Interviewer: What is the target, and where does the binder sit?

Designer: It is a bacterial single-stranded DNA-binding protein. A nanobody is modelled against a helical patch and a neighboring strand. All structures and binding changes here come from computational prediction, not measurement.

Interviewer: The target sequence is: MNALKNHVQLIGNLGQDPEIKQLESGKTLAKFSLATTESYKNKKGEYVNDTQWHSIIAWDNLAQIAEKYLHKGKQVALVGKLNHRQYEDKEGIKRYVTEIVASDLMMLGKREPATEDELPF

The starting nanobody is: EVQLVESGGGLVQPGGSLTLSCAASGFTFEINNMAWYRQAPGKKRELVAGINPGGNTNYMDSVKGRFTISRDNAKNSVYLQMNSLRAEDTAVYYCATSSRISVNAGLPESAYSLWGQGTLVTVSS

Predicted complex (target, then binder):
Amino acid sequence: MNALKNHVQLIGNLGQDPEIKQLESGKTLAKFSLATTESYKNKKGEYVNDTQWHSIIAWDNLAQIAEKYLHKGKQVALVGKLNHRQYEDKEGIKRYVTEIVASDLMMLGKREPATEDELPF
Amino acid sequence: EVQLVESGGGLVQPGGSLTLSCAASGFTFEINNMAWYRQAPGKKRELVAGINPGGNTNYMDSVKGRFTISRDNAKNSVYLQMNSLRAEDTAVYYCATSSRISVNAGLPESAYSLWGQGTLVTVSS
């Protein structure tokens, strides 16, 4: 594998439980958002958080694992590829999205039972 | 206790068959990628077969059509059915696992964090 052509690696936390879709083809699709947050100190000495949201899709066995084991707040490491696609909405307007098609997933961290104060963002 | 225990190795004639088993404990077996590796004397350890949680498999070229990897999540076990054995298949066979879940069944060796003790397979007349 030559990763230089199209390769994304992220570590972050799910924004919501995965949305699962069973296609007529028999394929299973999972969709979820992943937050990556970086903290840095600005020129005034104040800590600032920069959070980016990434749209993740997973197919078949990864989708089934996402359904069963991933939930809001869960921290994961993933590898995937960028996929830019277009679709036509109900009004006939072309829309485009950028998604990350996951190929690898690792569930991270041992977490105590979650409270609102323990959410990653 | 987290461990992998291989069994089923032994002496077999060329052309014969043997089934290796690997029993896993202490981790969430159903979501881990599993593999069989082998190492012959004086050679580097090499991937024989891998299997992901969904049942997708990968085989080294020299064993395709002869070996079959399978898993039974209810028994926390992975198996290697070896048919049409040849002298070149003589090696210690290791079971290995990774928490890296992949659409690909074959992972780099460095991705496997837990290894069994190995079971010896000898193919000889």
């Amino acid at each position: 594998m030559n990763a230089l052509k199209n390769h994304v690696q992220l570590i972050g936390n799910l924004g919501q439980d995965p949305e699962i879709k069973q296609l007529e083809s028999g394929k299973t699709l999972a969709k979820f958002s992943l937050a990556t947050t970086e903290s840095y100190k600005n020129k005034k000495g104040e800590y600032v958080n920069d959070t980016q949201w990434h749209s993740i899709i997973a197919w078949d066995n990864l989708a089934q694992i996402a359904e069963k084991y991933l939930h809001k707040g869960k921290q994961v490491a993933l590898v995937g590829k960028l996929n830019h696609r277009q679709y036509e909405d109900k009004e006939g307007i072309k829309r485009y999205v950028t998604e990350i098609v996951a190929s690898d997933l690792m569930m991270l961290g041992k977490r105590e039972p979650a409270t609102e104060d323990e959410l990653p963002f | 206790e987290v461990q992998l225990v291989e069994s089923g190795g032994g002496l077999v004639q060329p052309g014969g068959s043997l089934t290796l088993s690997c029993a896993a404990s202490g981790f969430t077996f159903e979501i881990n990628n599993m593999a069989w590796y082998r190492q012959a004397p004086g050679k580097k350890r090499e991937l024989v077969a891998g299997i992901n949680p969904g049942g997708n498999t990968n085989y080294m070229d020299s064993v395709k059509g002869r070996f079959t990897i399978s898993r039974d999540n209810a028994k926390n076990s992975v198996y290697l059915q070896m048919n049409s054995l040849r002298a070149e298949d003589t090696a210690v066979y290791y079971c290995a696992t990774s928490s890296r879940i992949s659409v690909n069944a074959g992972l780099p060796e460095s991705a496997y964090s837990l290894w069994g003790q190995g079971t010896l397979v000898t193919v000889s007349s």

With each chain numbered sequentially, what touches what?

Designer: The binder's CDR1 meets target Lys68 and Tyr69, and its CDR2 rests on target Ile65. CDR3 runs along the target strand from Ser103 to Leu105.

Interviewer: Would A105G make a stronger or weaker binder?

Designer: Much weaker, by prediction. Binder Ala105 in CDR3 has no lasting target contact, yet the glycine candidate cannot be placed reliably. Contacts don't explain this, though glycine may loosen the loop.

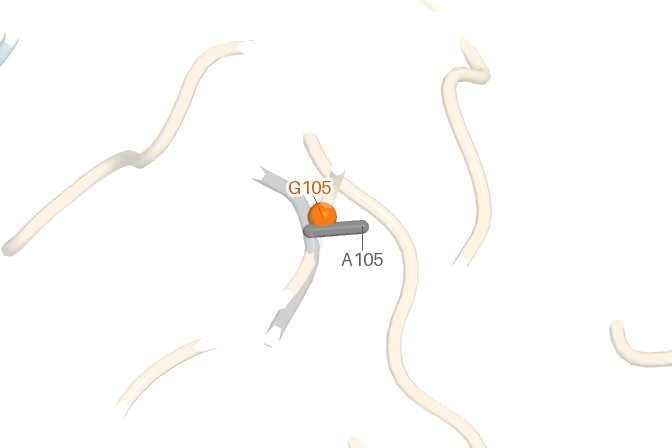
A105G is overlaid on the earlier pose, old residue gray and new orange, with no target residue (blue in close-ups) near enough to draw. Throughout, dashed lines are the polar contacts of just the one model drawn; the text follows the consensus of the predictions, so the two can differ.

Interviewer: What does I101F do to affinity?

Designer: It sharply lowers predicted affinity. Binder Ile101 in CDR3 nestles against target Leu62, Ile65 and Leu105, and forms a backbone hydrogen bond with that last residue. Phenylalanine leaves no convincing complex, perhaps because its rigid ring is too bulky for this hydrophobic patch.

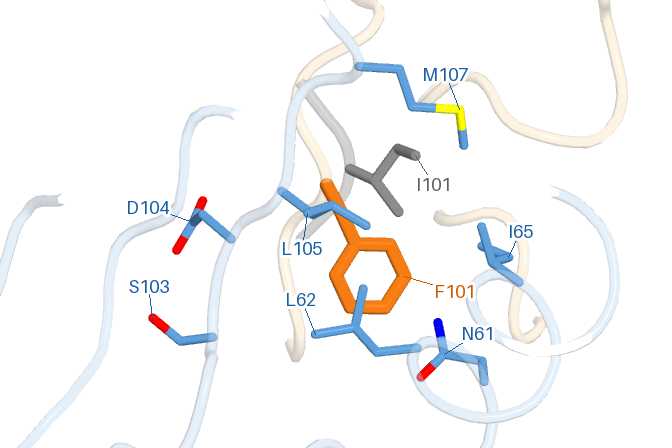
I101F is overlaid on the earlier pose near target Leu62, Ile65 and Leu105.

Interviewer: Is I101V worth pursuing?

Designer: No, it is predicted to bind far worse. Valine keeps isoleucine's branching with one carbon fewer, yet no dependable pose emerges. Together with phenylalanine, this suggests the patch needs a particular size and shape.

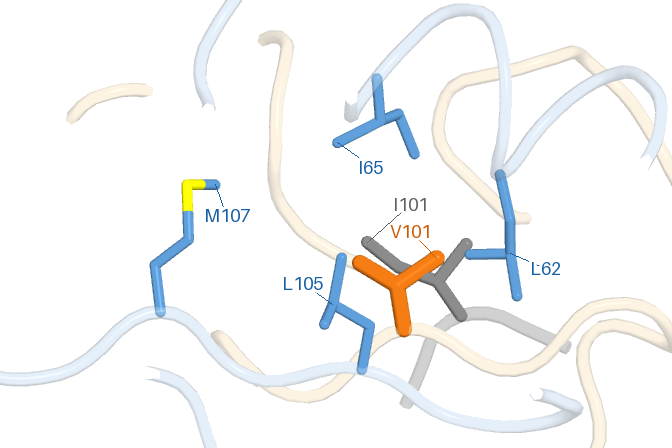
I101V is shown with target Leu62, Ile65, Leu105 and Met107.

Interviewer: Your verdict on R100K/S102F: tighter, looser or the same?

Designer: Far looser, as modelled. In CDR3, Arg100 forms a salt bridge with target Asp104, and Ser102 hydrogen-bonds to it. Lysine keeps the charge with less reach, phenylalanine removes the hydroxyl, and the binder's placement becomes uncertain. Either edit could be responsible.

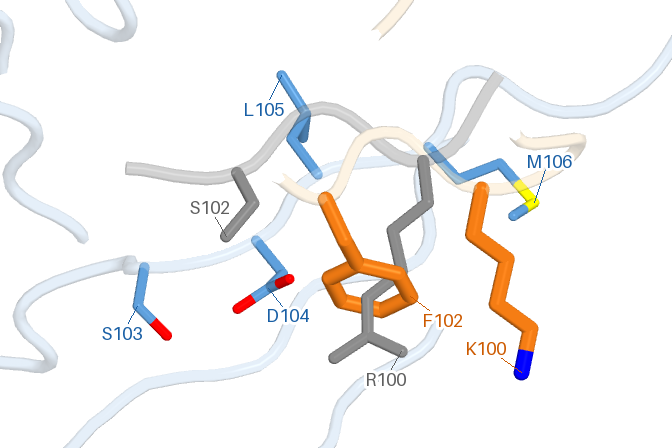
R100K/S102F is overlaid on the earlier pose beside target Ser103 through Met106.

Interviewer: Would you call V103W stronger or weaker?

Designer: Much weaker, in the prediction. Binder Val103 in CDR3 touches target Leu62 and pairs backbones with target Ser103. Tryptophan yields no trustworthy arrangement, possibly because its large ring crowds that pairing.

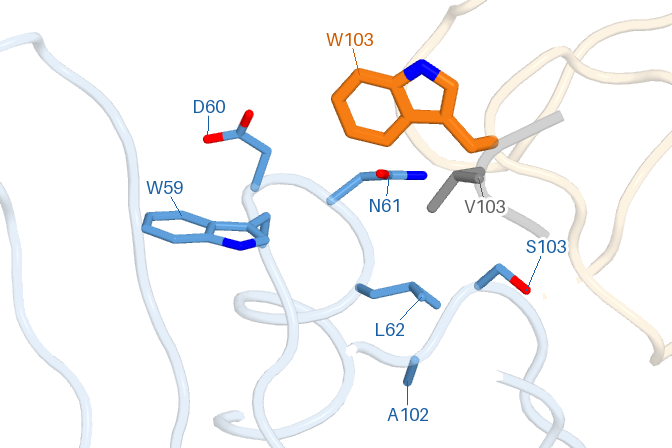
V103W is overlaid on the earlier pose near target Trp59, Leu62 and Ser103.

Interviewer: How does V103I/A111S affect affinity?

Designer: It raises predicted affinity and becomes the current lead. Binder Ile103 keeps valine's contacts, while CDR3 position 111 has no stable target contact before or after. Isoleucine's extra carbon may fill space better, but neither edit is tested alone.

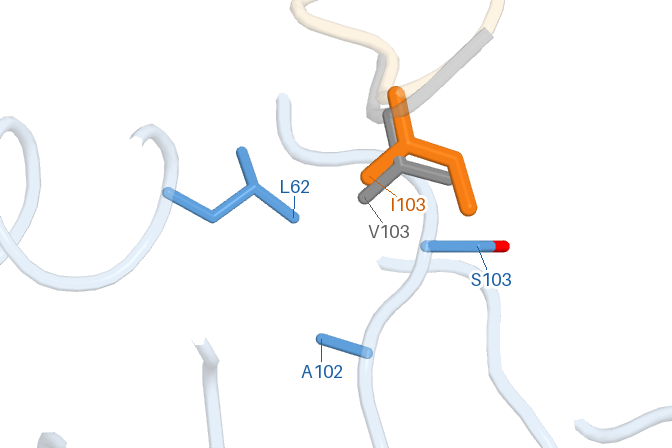
V103I is shown with target Leu62, Ala102 and Ser103.

Interviewer: Is adding S99E worthwhile?

Designer: Yes, it is expected to bind better, and it carries forward. Serine and glutamate at this CDR3 position both merely graze target Leu105 and Met106. The side chain gains length and negative charge, but the contacts don't account for the improvement.

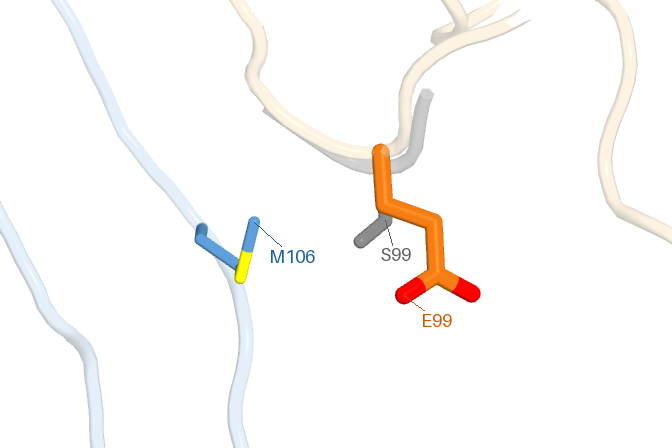
S99E is shown beside target Met106.

Interviewer: Tighter, looser or the same with S102R?

Designer: Far looser, by prediction. Binder Ser102 hydrogen-bonds to target Asp104. Arginine could complement that acid's charge, yet the candidate finds no reliable placement. A short side chain may suit the spacing better.

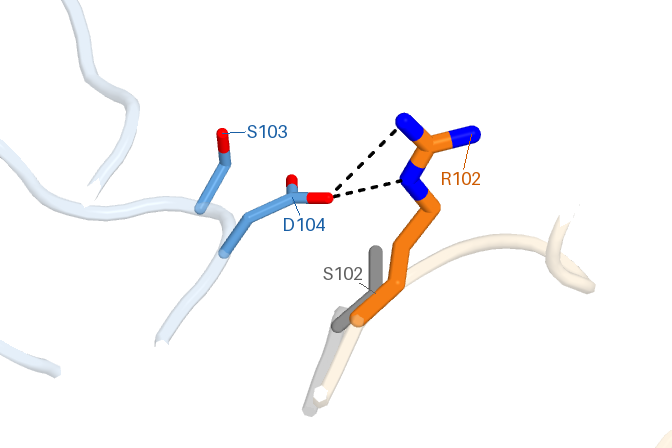
S102R is shown with target Ser103 and Asp104.

Interviewer: Does N32R give a stronger or weaker binder?

Designer: Stronger, as computed, so it joins the current lead. Neither asparagine nor arginine at this CDR1 position touches the target consistently, and binder Ile101 loses its contact with target Leu62. The contacts leave the gain unexplained.

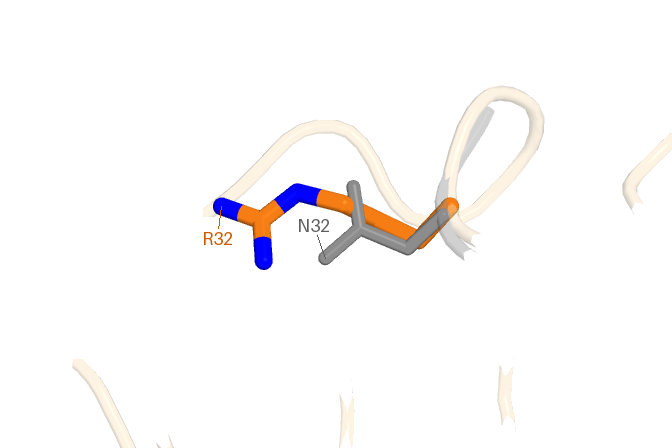
N32R is shown with no target residue close enough to draw.

Interviewer: What happens to affinity with I31W?

Designer: Predicted affinity falls steeply. In the current lead, CDR1 Ile31 lies against target Ile65, Tyr69 and Met107. Tryptophan keeps the latter two but loses Ile65. Binder Thr28 also leaves target Tyr69, although binder Ile101 regains target Leu62. The bulky ring may shift CDR1 along the helix.

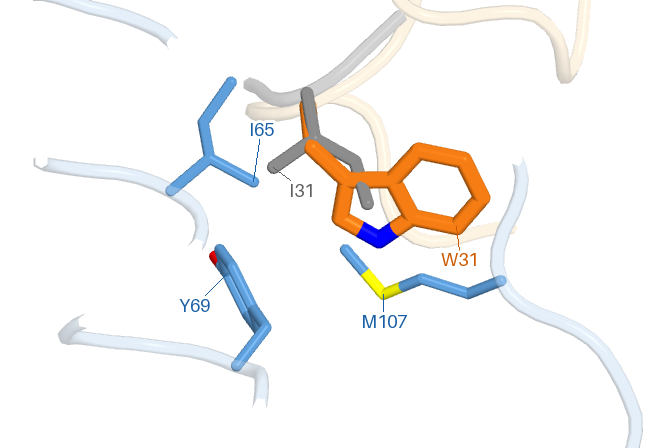
I31W is shown with target Ile65, Tyr69 and Met107.

Interviewer: Is G106P/S111V one to pursue?

Designer: No, its modelled binding is worse. Neither CDR3 position holds a target contact before or after, though binder Ile103 recovers a contact with target Leu62 that the current lead now lacks. Proline's rigidity or valine's branching might reshape the loop unfavorably.

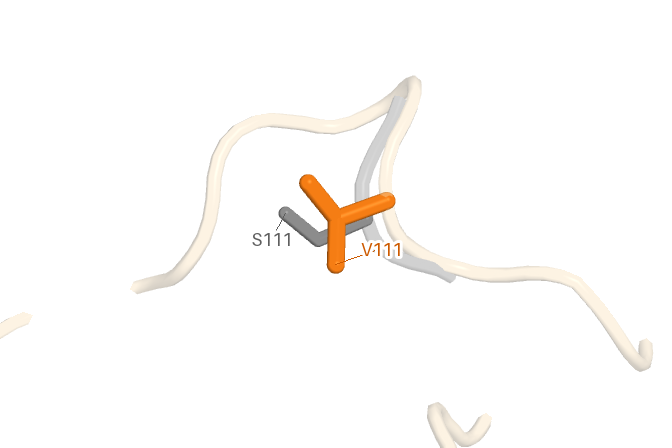
S111V is shown with the earlier binder overlaid on the new pose and no target residue near enough to draw.

Interviewer: What is the verdict on I101V/G106P?

Designer: Much looser, in the prediction. Binder Val101 keeps the backbone bond to target Leu105, but trades packing against target Ile65 and Leu105 for Leu62, which binder Ile103 also reaches. Binder Pro106 makes no lasting contact. Lost packing would fit the earlier valine result, though proline may contribute.

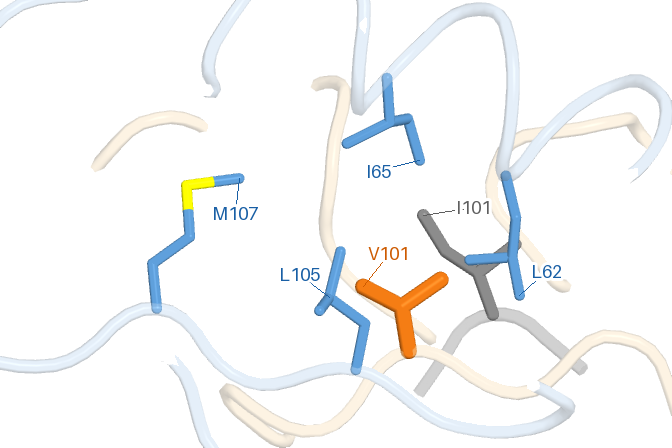
I101V is shown among target Leu62, Ile65, Leu105 and Met107.

Interviewer: Stronger or weaker with I103L?

Designer: Weaker, as predicted. Binder Leu103 retains the packing and backbone bond with target Ser103, and both it and binder Ile101 pick up target Leu62. Added contacts evidently need not help. Branching next to the backbone, as in isoleucine and valine, may better support strand pairing.

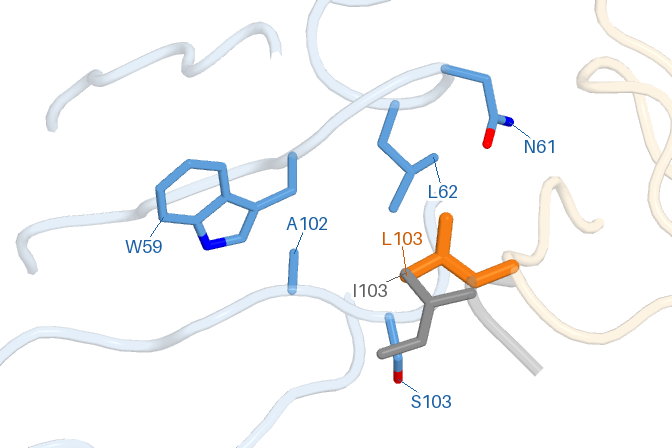
I103L is shown near target Trp59, Leu62 and Ser103.

Interviewer: What does S102R do to the current lead's affinity?

Designer: It lowers predicted affinity. This time binder Arg102 forms a salt bridge with target Asp104, replacing serine's hydrogen bond. But binder Ile103 loses its packing and backbone bond with target Ser103, touching target Asn61 and Leu62 instead. Accommodating arginine seems to cost some strand pairing.

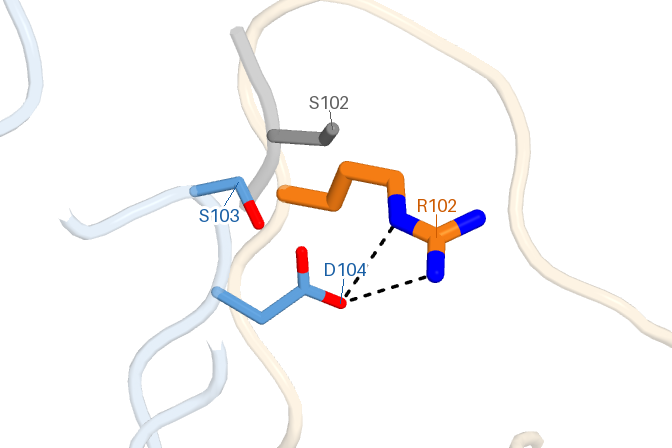
S102R is shown beside target Ser103 and Asp104.

Interviewer: Is E30R/S102E worth taking further?

Designer: No, it is expected to bind far worse. CDR1 Glu30 forms a salt bridge with target Lys68 and a hydrogen bond with target Tyr69, while binder Ser102 bonds to target Asp104. The candidate has no credible pose. Each edit would bring like charges together, so either or both may be to blame.

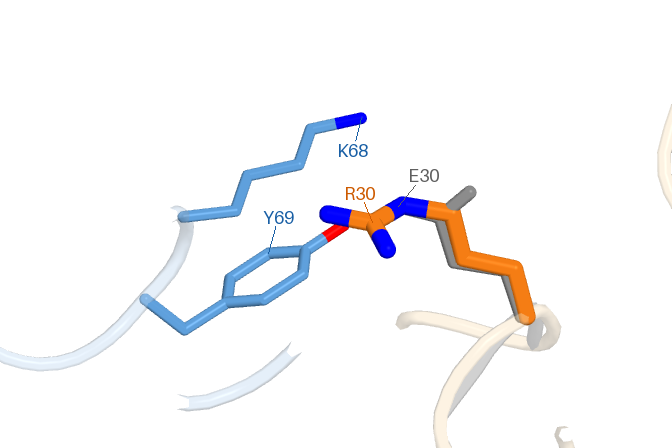
E30R is overlaid on the earlier pose beside target Lys68 and Tyr69.

Interviewer: And G54S/L107Y: tighter, looser or the same?

Designer: Far looser, as computed. The backbone of CDR2 Gly54 hydrogen-bonds to target Asn61, and CDR3 Leu107 only brushes target Asp104. With both edits, the binding arrangement is uncertain. Serine may disfavor a turn that glycine allows, or tyrosine may crowd its surroundings.

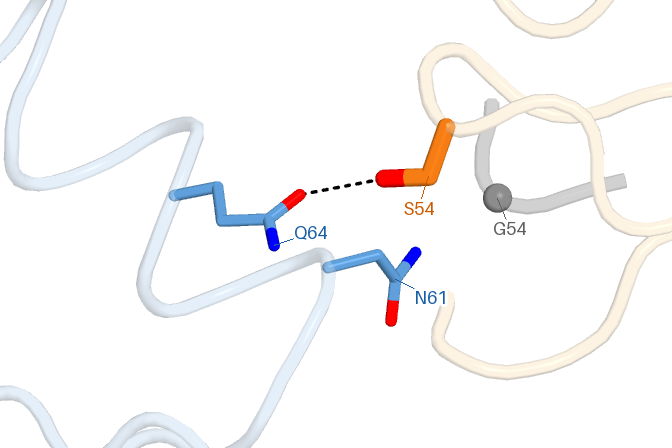
G54S is shown with target Asn61 and Gln64.

Interviewer: Which design comes out best overall?

Designer: The one carrying N32R/S99E/V103I/A111S. It is predicted to bind far better than the start, with a confidently modelled interface.

Its sequence is: EVQLVESGGGLVQPGGSLTLSCAASGFTFEIRNMAWYRQAPGKKRELVAGINPGGNTNYMDSVKGRFTISRDNAKNSVYLQMNSLRAEDTAVYYCATSERISINAGLPESSYSLWGQGTLVTVSS

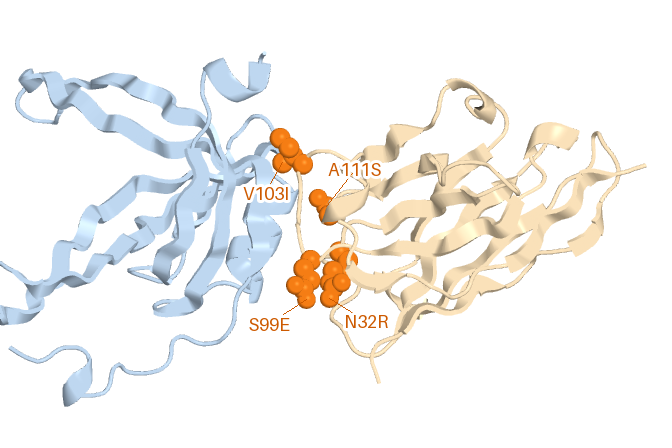
The final complex shows the target in pale blue and the binder in pale orange, with side chains changed from the start as orange spheres.

Interviewer: What does this target want from a binder?

Designer: The predictions favor a CDR3 that pairs backbones with target Leu105 and Ser103, using isoleucine at binder positions 101 and 103. Alternating with these hydrophobic residues, binder Arg100 and the small, polar Ser102 hold target Asp104.

Along the helix, they favor acidic binder Glu30 opposite target Lys68, and compact, hydrophobic binder Ile31 against target Ile65, Tyr69 and nearby Met107. Binder Thr28, Pro53 and Gly54 add contacts with target Tyr69, Ile65 and Asn61, respectively. Binder Glu99, which rests against target Met106 in the final design, and binder Arg32 both help predicted binding for unclear reasons.

They disfavor aromatic rings at binder positions 31, 101 and 103, arginine at 102, and even the close substitutes valine at 101 and leucine at 103. Glycine at binder position 105 also fares badly. Proline at 106 and like charges facing target Lys68 or Asp104 look unfavorable too, though that evidence comes only from paired edits.